Side-chain substitutions in a minibinder against a Pedobacter cryoconitis isomerase

The target is an isomerase from Pedobacter cryoconitis, possibly a single domain of it, with the sequence: MQTIEESITQYGKAWSTKGLENIKMALKNCWTPVSTYVDTQNDMITGIDDLAAHINELHEQTPGNKLQQLSKVDHHHNSGRFSWEFTGPDGKKIPGMDFLEFNDQNQITSIVGFFGPFTDL

The starting binder has the sequence: LEALFAQFDSPAELMAWFDANVPEDEADYDRIFILLFFGFLRYRKEEREYARRHGLKPYRRRRR

All structures and outcomes described here come from computation, and none reflects a measured affinity.

The first variant changes binder Phe33 to Leu, Ile34 to Leu, Leu35 to Asn and Phe38 to Asp, all in helix 3. Phe33 rests on the target's Lys92 and Ile94, Ile34 and Phe38 share its Gln41, Ile94 and Phe115, Phe38 also reaches Phe86, and Leu35 grazes Gln41. Together the substitutions lower predicted affinity. No reliable binding mode emerges, perhaps because Asp38 brings a charge to a hydrophobic patch.

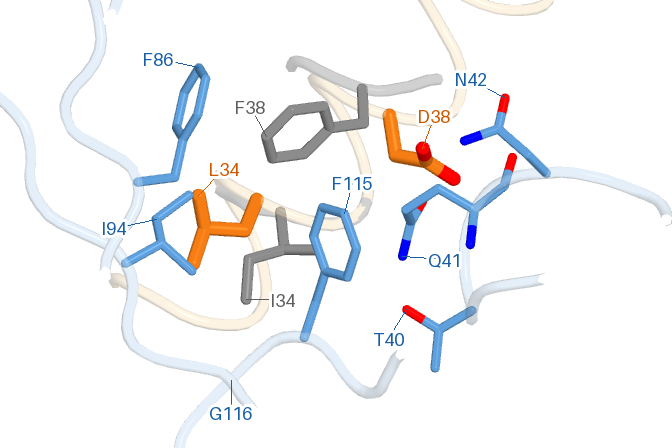
Ile34 to Leu and Phe38 to Asp, overlaid on the parent pose near target Phe86, Ile94 and Phe115, with old side chains gray, new ones orange and target residues blue. Throughout, dashed lines are the polar contacts of just the one model drawn; a bond that most other predictions lack is treated as absent in the text.

Binder Phe37, which lies against the target's Thr62 and Phe86, is next changed to Val. This is expected to reduce affinity. The complex becomes uncertain, suggesting that a short, branched side chain cannot replace the ring's packing.

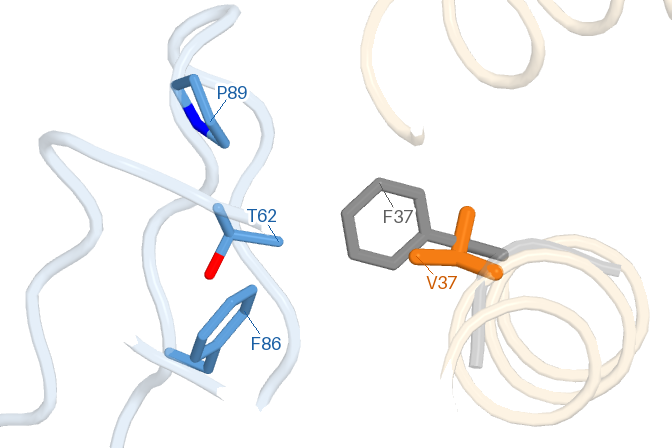
Phe37 to Val beside target Thr62, Phe86 and Pro89.

Changing binder Phe38 to Leu removes the ring that meets the target's Gln41, Phe86, Ile94 and Phe115. The variant is predicted to bind about as well as the parent sequence, which is retained. Leu38 keeps Gln41 and Phe115, although binder Ile34 loses both. Compensation may come from binder Phe37 reaching target Ile94, and from binder Arg31 hydrogen bonding to target Thr119 and the Pro117 backbone.

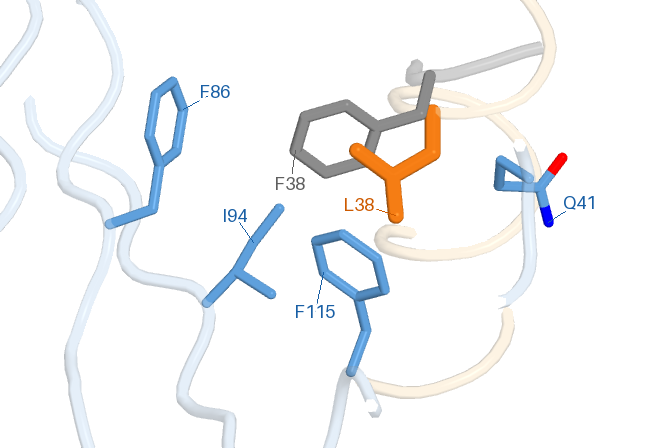
Phe38 to Leu among target Gln41, Phe86, Ile94 and Phe115.

Another variant combines binder Tyr29 to Asp, Phe33 to Leu, Leu41 to Phe and Arg42 to Pro. Tyr29 skims the target's Lys92, which Phe33 contacts, Leu41 lies against its Gln61 and Thr62, and Arg42 hydrogen bonds to its Gln41 backbone. The predicted interface is likely worse than the parent's. The binder cannot be placed with confidence, possibly because proline distorts helix 3.

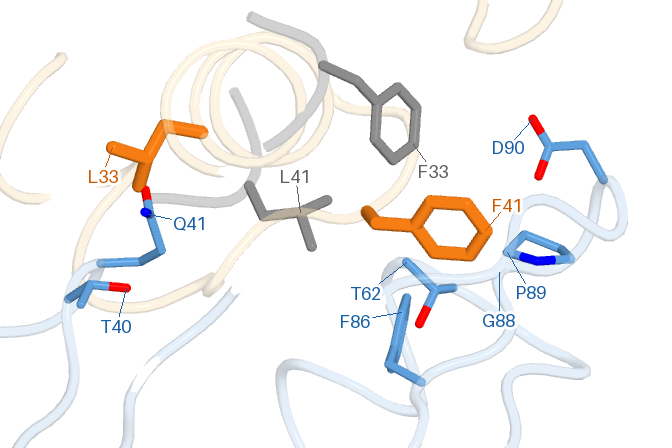
Leu41 to Phe and Phe33 to Leu, overlaid on the parent pose near target Thr62, Phe86 and Asp90.

Binder Asp30 to Ser, Phe38 to Trp and Leu41 to His alter a salt bridge to the target's Lys92 and the packing around its Phe86 and Gln61. Their effect is to lower predicted affinity. No dependable complex results, and either the missing charge or crowding by the new rings could be responsible.

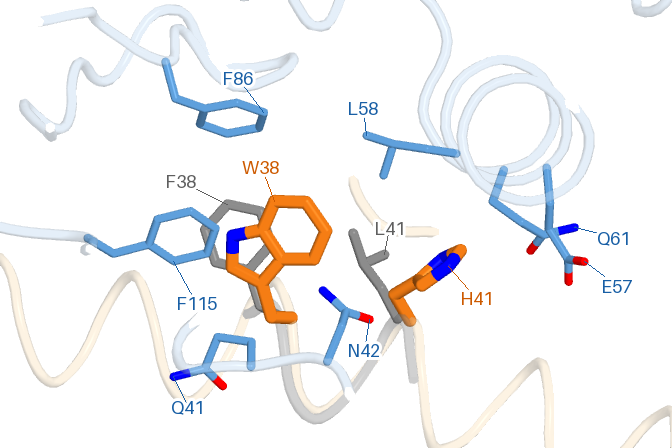
Phe38 to Trp and Leu41 to His near target Leu58, Gln61, Phe86 and Phe115.

Next come binder Phe37 to Tyr, Gly39 to Tyr and Arg42 to Lys. Phe37 covers the target's Thr62 and Phe86, Gly39 just reaches its Gln41, and Arg42 bonds to that residue's backbone. Incorporating them is expected to reduce affinity. The pose is unresolved, perhaps because the added bulk fits poorly.

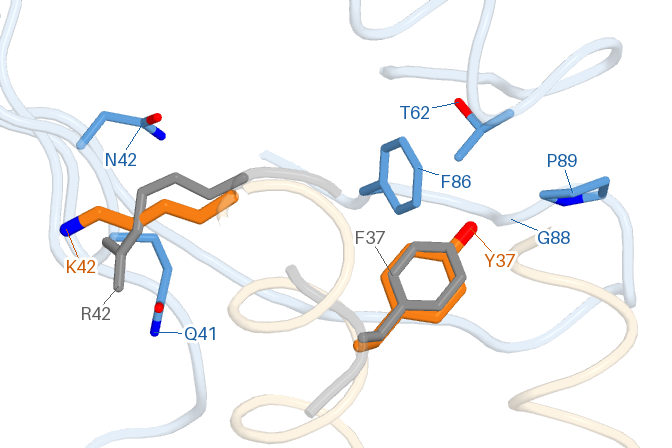
Phe37 to Tyr and Arg42 to Lys near target Gln41, Asn42, Thr62 and Phe86.

Binder Tyr29 to Ala, Asp30 to Glu, Arg31 to Glu and Ile34 to Val affect the early part of helix 3. The first two residues meet the target's Lys92, Arg31 brushes its Thr119, and Ile34 contacts its Gln41, Ile94 and Phe115. The variant is a weaker predicted binder. With no trustworthy pose, the cause remains open.

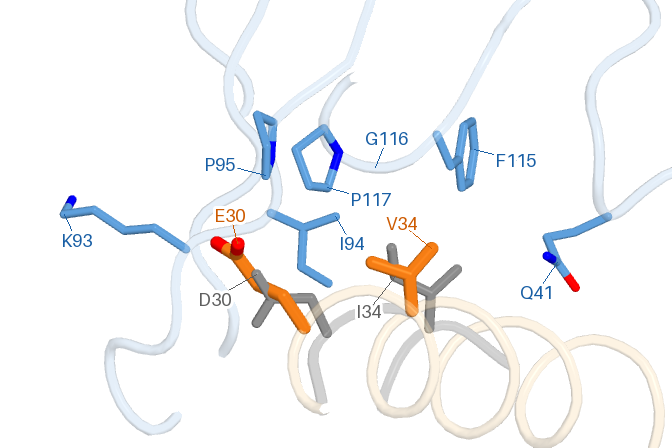
Ile34 to Val and Asp30 to Glu near target Ile94, Phe115 and Pro117.

Binder Tyr29 to Glu, Leu35 to Ala and Lys45 to Gln replace marginal contacts with the target's Lys92 and Gln41 and packing against its Glu57. The modelled interface is likely equal to that of the parent sequence, which stays in place. Glu29 forms a salt bridge with target Lys92, Gln45 still meets target Glu57, and binder Arg44 bonds to target Gln61. Such polar gains may count for little in competition with water.

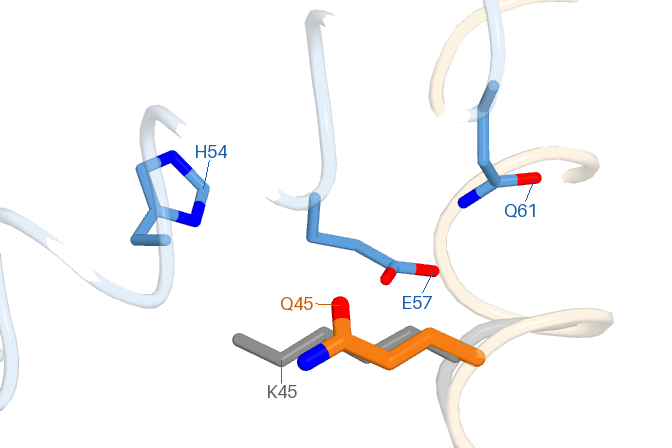
Lys45 to Gln beside target His54, Glu57 and Gln61.

In helix 2, binder Met15, which rests against the target's Asp90, becomes His. This raises predicted affinity greatly, and the variant becomes the parent sequence. His15 hydrogen bonds to Asp90 and also contacts target Lys92, probably offering the carboxylate a partner that methionine cannot. Binder Asp30 gains target Pro117 and binder Arg44 bonds to the target's Gln61 backbone, while binder Phe38 loses target Phe86.

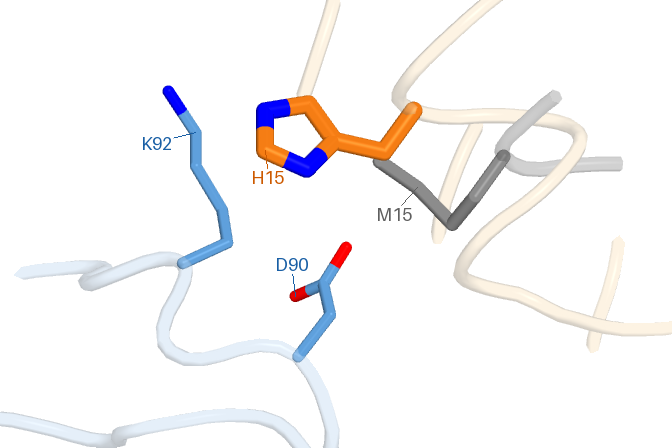
Met15 to His beside target Asp90 and Lys92.

Binder Arg44 to Val removes the side chain that now bonds to the target's Gln61 backbone. It is expected to reduce affinity. Val44 scarcely reaches Gln61, and binder Asp30 loses target Pro117, so in this background the hydrogen bond seems to go without replacement.

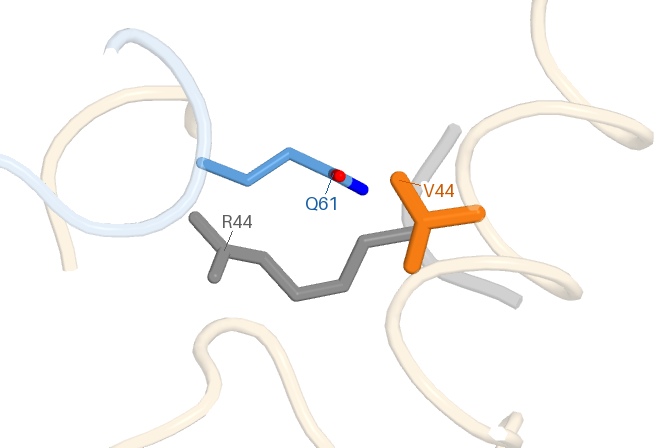
Arg44 to Val beside target Gln61.

The following variant changes binder Ala12 to Arg, Asp30 to Phe, Phe38 to Tyr and Arg44 to Gln. The original residues meet the target's Asp90, Pro117, Ile94–Phe115 patch and Gln61 backbone, respectively. It is a far weaker predicted binder. No convincing complex forms, and the three enlarged side chains may obstruct the fit.

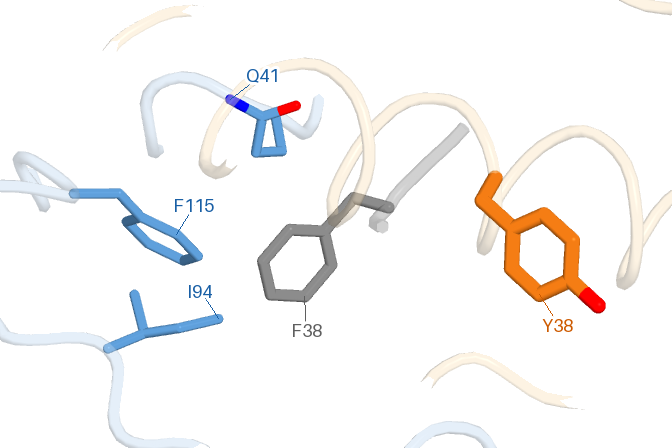
Phe38 to Tyr, overlaid on the parent pose near target Gln41, Ile94 and Phe115.

Binder His15 to Asn, Phe33 to Trp, Leu41 to Glu and Arg48 to Met alter the bond to the target's Asp90, packing on its Ile94 and Gln61, and a salt bridge to its Glu57. The predicted interface is likely far worse. The binding mode is uncertain, plausibly in part because a charge is added and a countercharge removed near the acidic target helix.

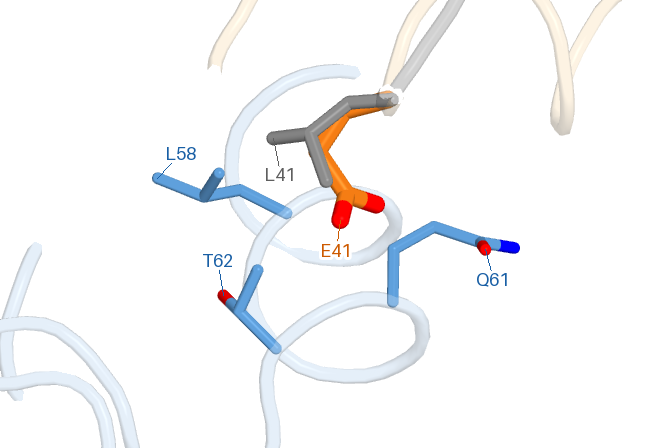
Leu41 to Glu beside target Leu58, Gln61 and Thr62.

Binder Leu36 to Tyr, Leu41 to Ile, Tyr43 to Val and Arg44 to Val are then combined. Leu36 and Tyr43 have no persistent target contact, whereas Leu41 and Arg44 both engage the target's Gln61. The set raises predicted affinity, and all four substitutions enter the parent sequence. Ile41 trades target Thr62 for Leu58, and Val44 now lies against Gln61. Binder Pro11 reaches target Gln61 and Thr62, and binder Phe38 regains target Phe86. Since Val44 alone is unfavorable, its companions probably supply the gain or reposition it.

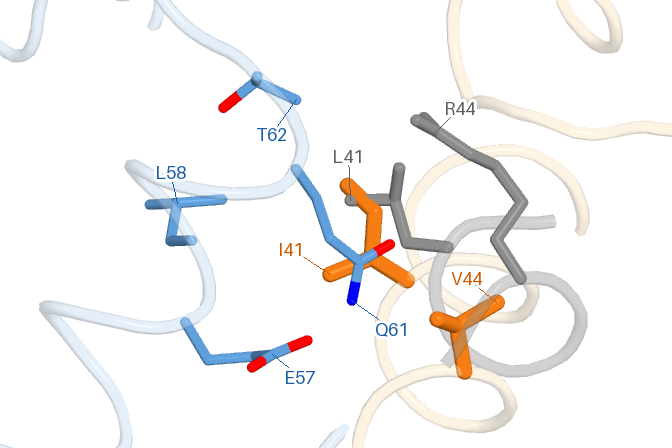
Leu41 to Ile and Arg44 to Val near target Glu57, Leu58, Gln61 and Thr62.

Binder Pro11 to Ile, Phe33 to Tyr and Ile34 to Ser change residues lying on the target's Gln61 and Thr62, Lys92 and Ile94, and Ile94 and Phe115, respectively. They are expected to reduce affinity sharply. Tyr33 keeps its partners, but Ile11 and Ser34 make only glancing contacts, so packing appears to be lost at two sites without a new bond at either.

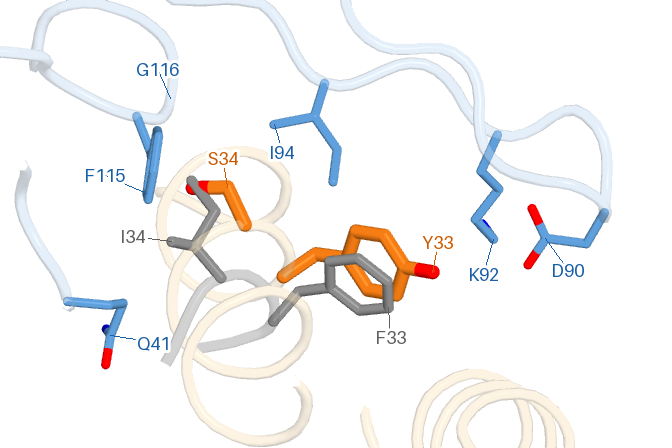
Ile34 to Ser and Phe33 to Tyr near target Lys92, Ile94, Phe115 and Gly116.

Binder His15 to Met, Leu35 to Ala, Phe38 to Lys and Val44 to Pro affect contacts with the target's Asp90, Gln41, hydrophobic patch and Gln61. The variant is predicted to bind far more weakly. It has no credible pose, consistent with surrendering the histidine bond, burying a charge and putting proline in a helix.

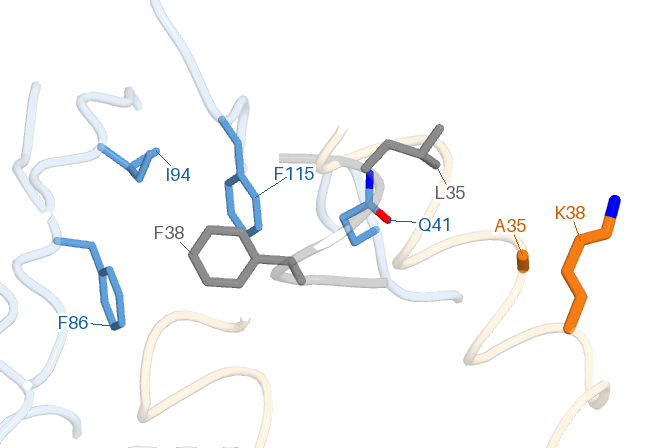
Phe38 to Lys and Leu35 to Ala, overlaid on the parent pose near target Gln41, Phe86, Ile94 and Phe115.

A further variant takes binder Leu35 to Ala, Ile41 to Val and Arg42 to Glu. Leu35 grazes the target's Gln41, Ile41 contacts its Leu58 and Gln61, and Arg42 bonds to its Gln41 backbone. The modelled interface is likely much worse. Val41 loses Leu58 and Glu42 cannot donate the hydrogen bond. These are likelier causes than Ala35, which appeared earlier in a neutral variant.

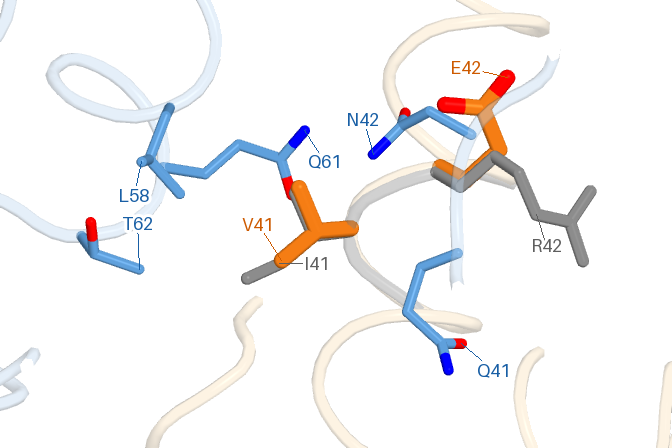
Ile41 to Val and Arg42 to Glu near target Gln41, Asn42, Leu58 and Gln61.

Binder Ile34 to Ser, Leu35 to Asp and Glu49 to Ala replace packing on the target's Ile94 and Phe115, a slight contact with its Gln41, and a residue without a steady partner. They raise predicted affinity and are carried forward. Ser34 now hydrogen bonds to the target's Gly116 backbone, and Asp35 makes a backbone hydrogen bond with target Gln41. Binder Asp28 and Arg31 gain contacts along the target loop from Gly116 to Thr119. Serine may suit position 34 only when it finds a polar partner, although no variant isolates it.

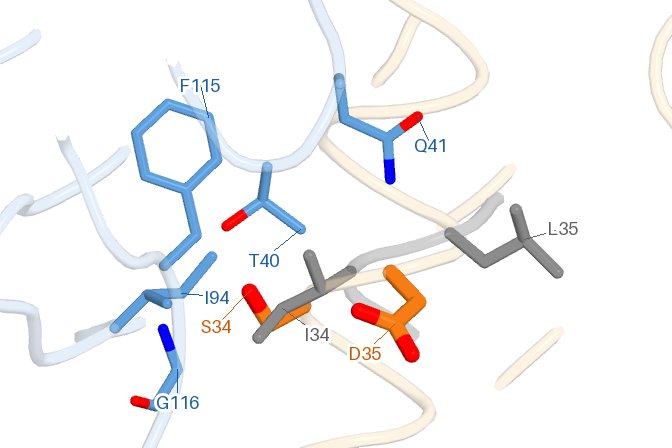
Ile34 to Ser and Leu35 to Asp near target Gln41, Ile94, Phe115 and Gly116.

This variant is the best overall, with a confidently modelled interface and far stronger predicted binding than the start. Its sequence is: LEALFAQFDSPAELHAWFDANVPEDEADYDRIFSDYFFGFIRVVKEERAYARRHGLKPYRRRRR

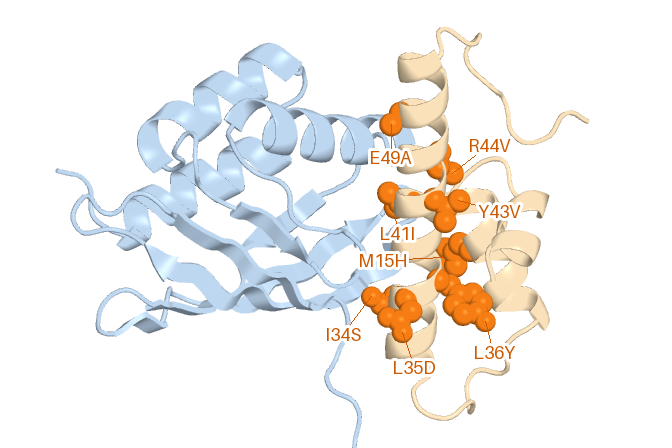
The final complex, with the target pale blue, the binder pale orange and side chains that differ from the start as orange spheres.

The predictions favor a hydrophobic center of binder Phe33, Phe37 and Phe38 over the target's Phe86, Ile94 and Phe115, with Leu tolerated at 38. The clearest single gain is His at binder position 15, facing target Asp90. Binder Pro11, Ile41 and Val44 together cover target Leu58, Gln61 and Thr62. Around this center, the models favor polar partners: binder Ser34 for the target's Gly116 backbone, Asp35 and Arg42 for its Gln41, and Lys45 and Arg48 for its helix bearing His54, Glu57 and Glu60. They disfavor shrinking Phe37 to Val and, on the weaker evidence of combined substitutions, charges at binder positions 38 or 41, an acid at 42, and proline within helix 3.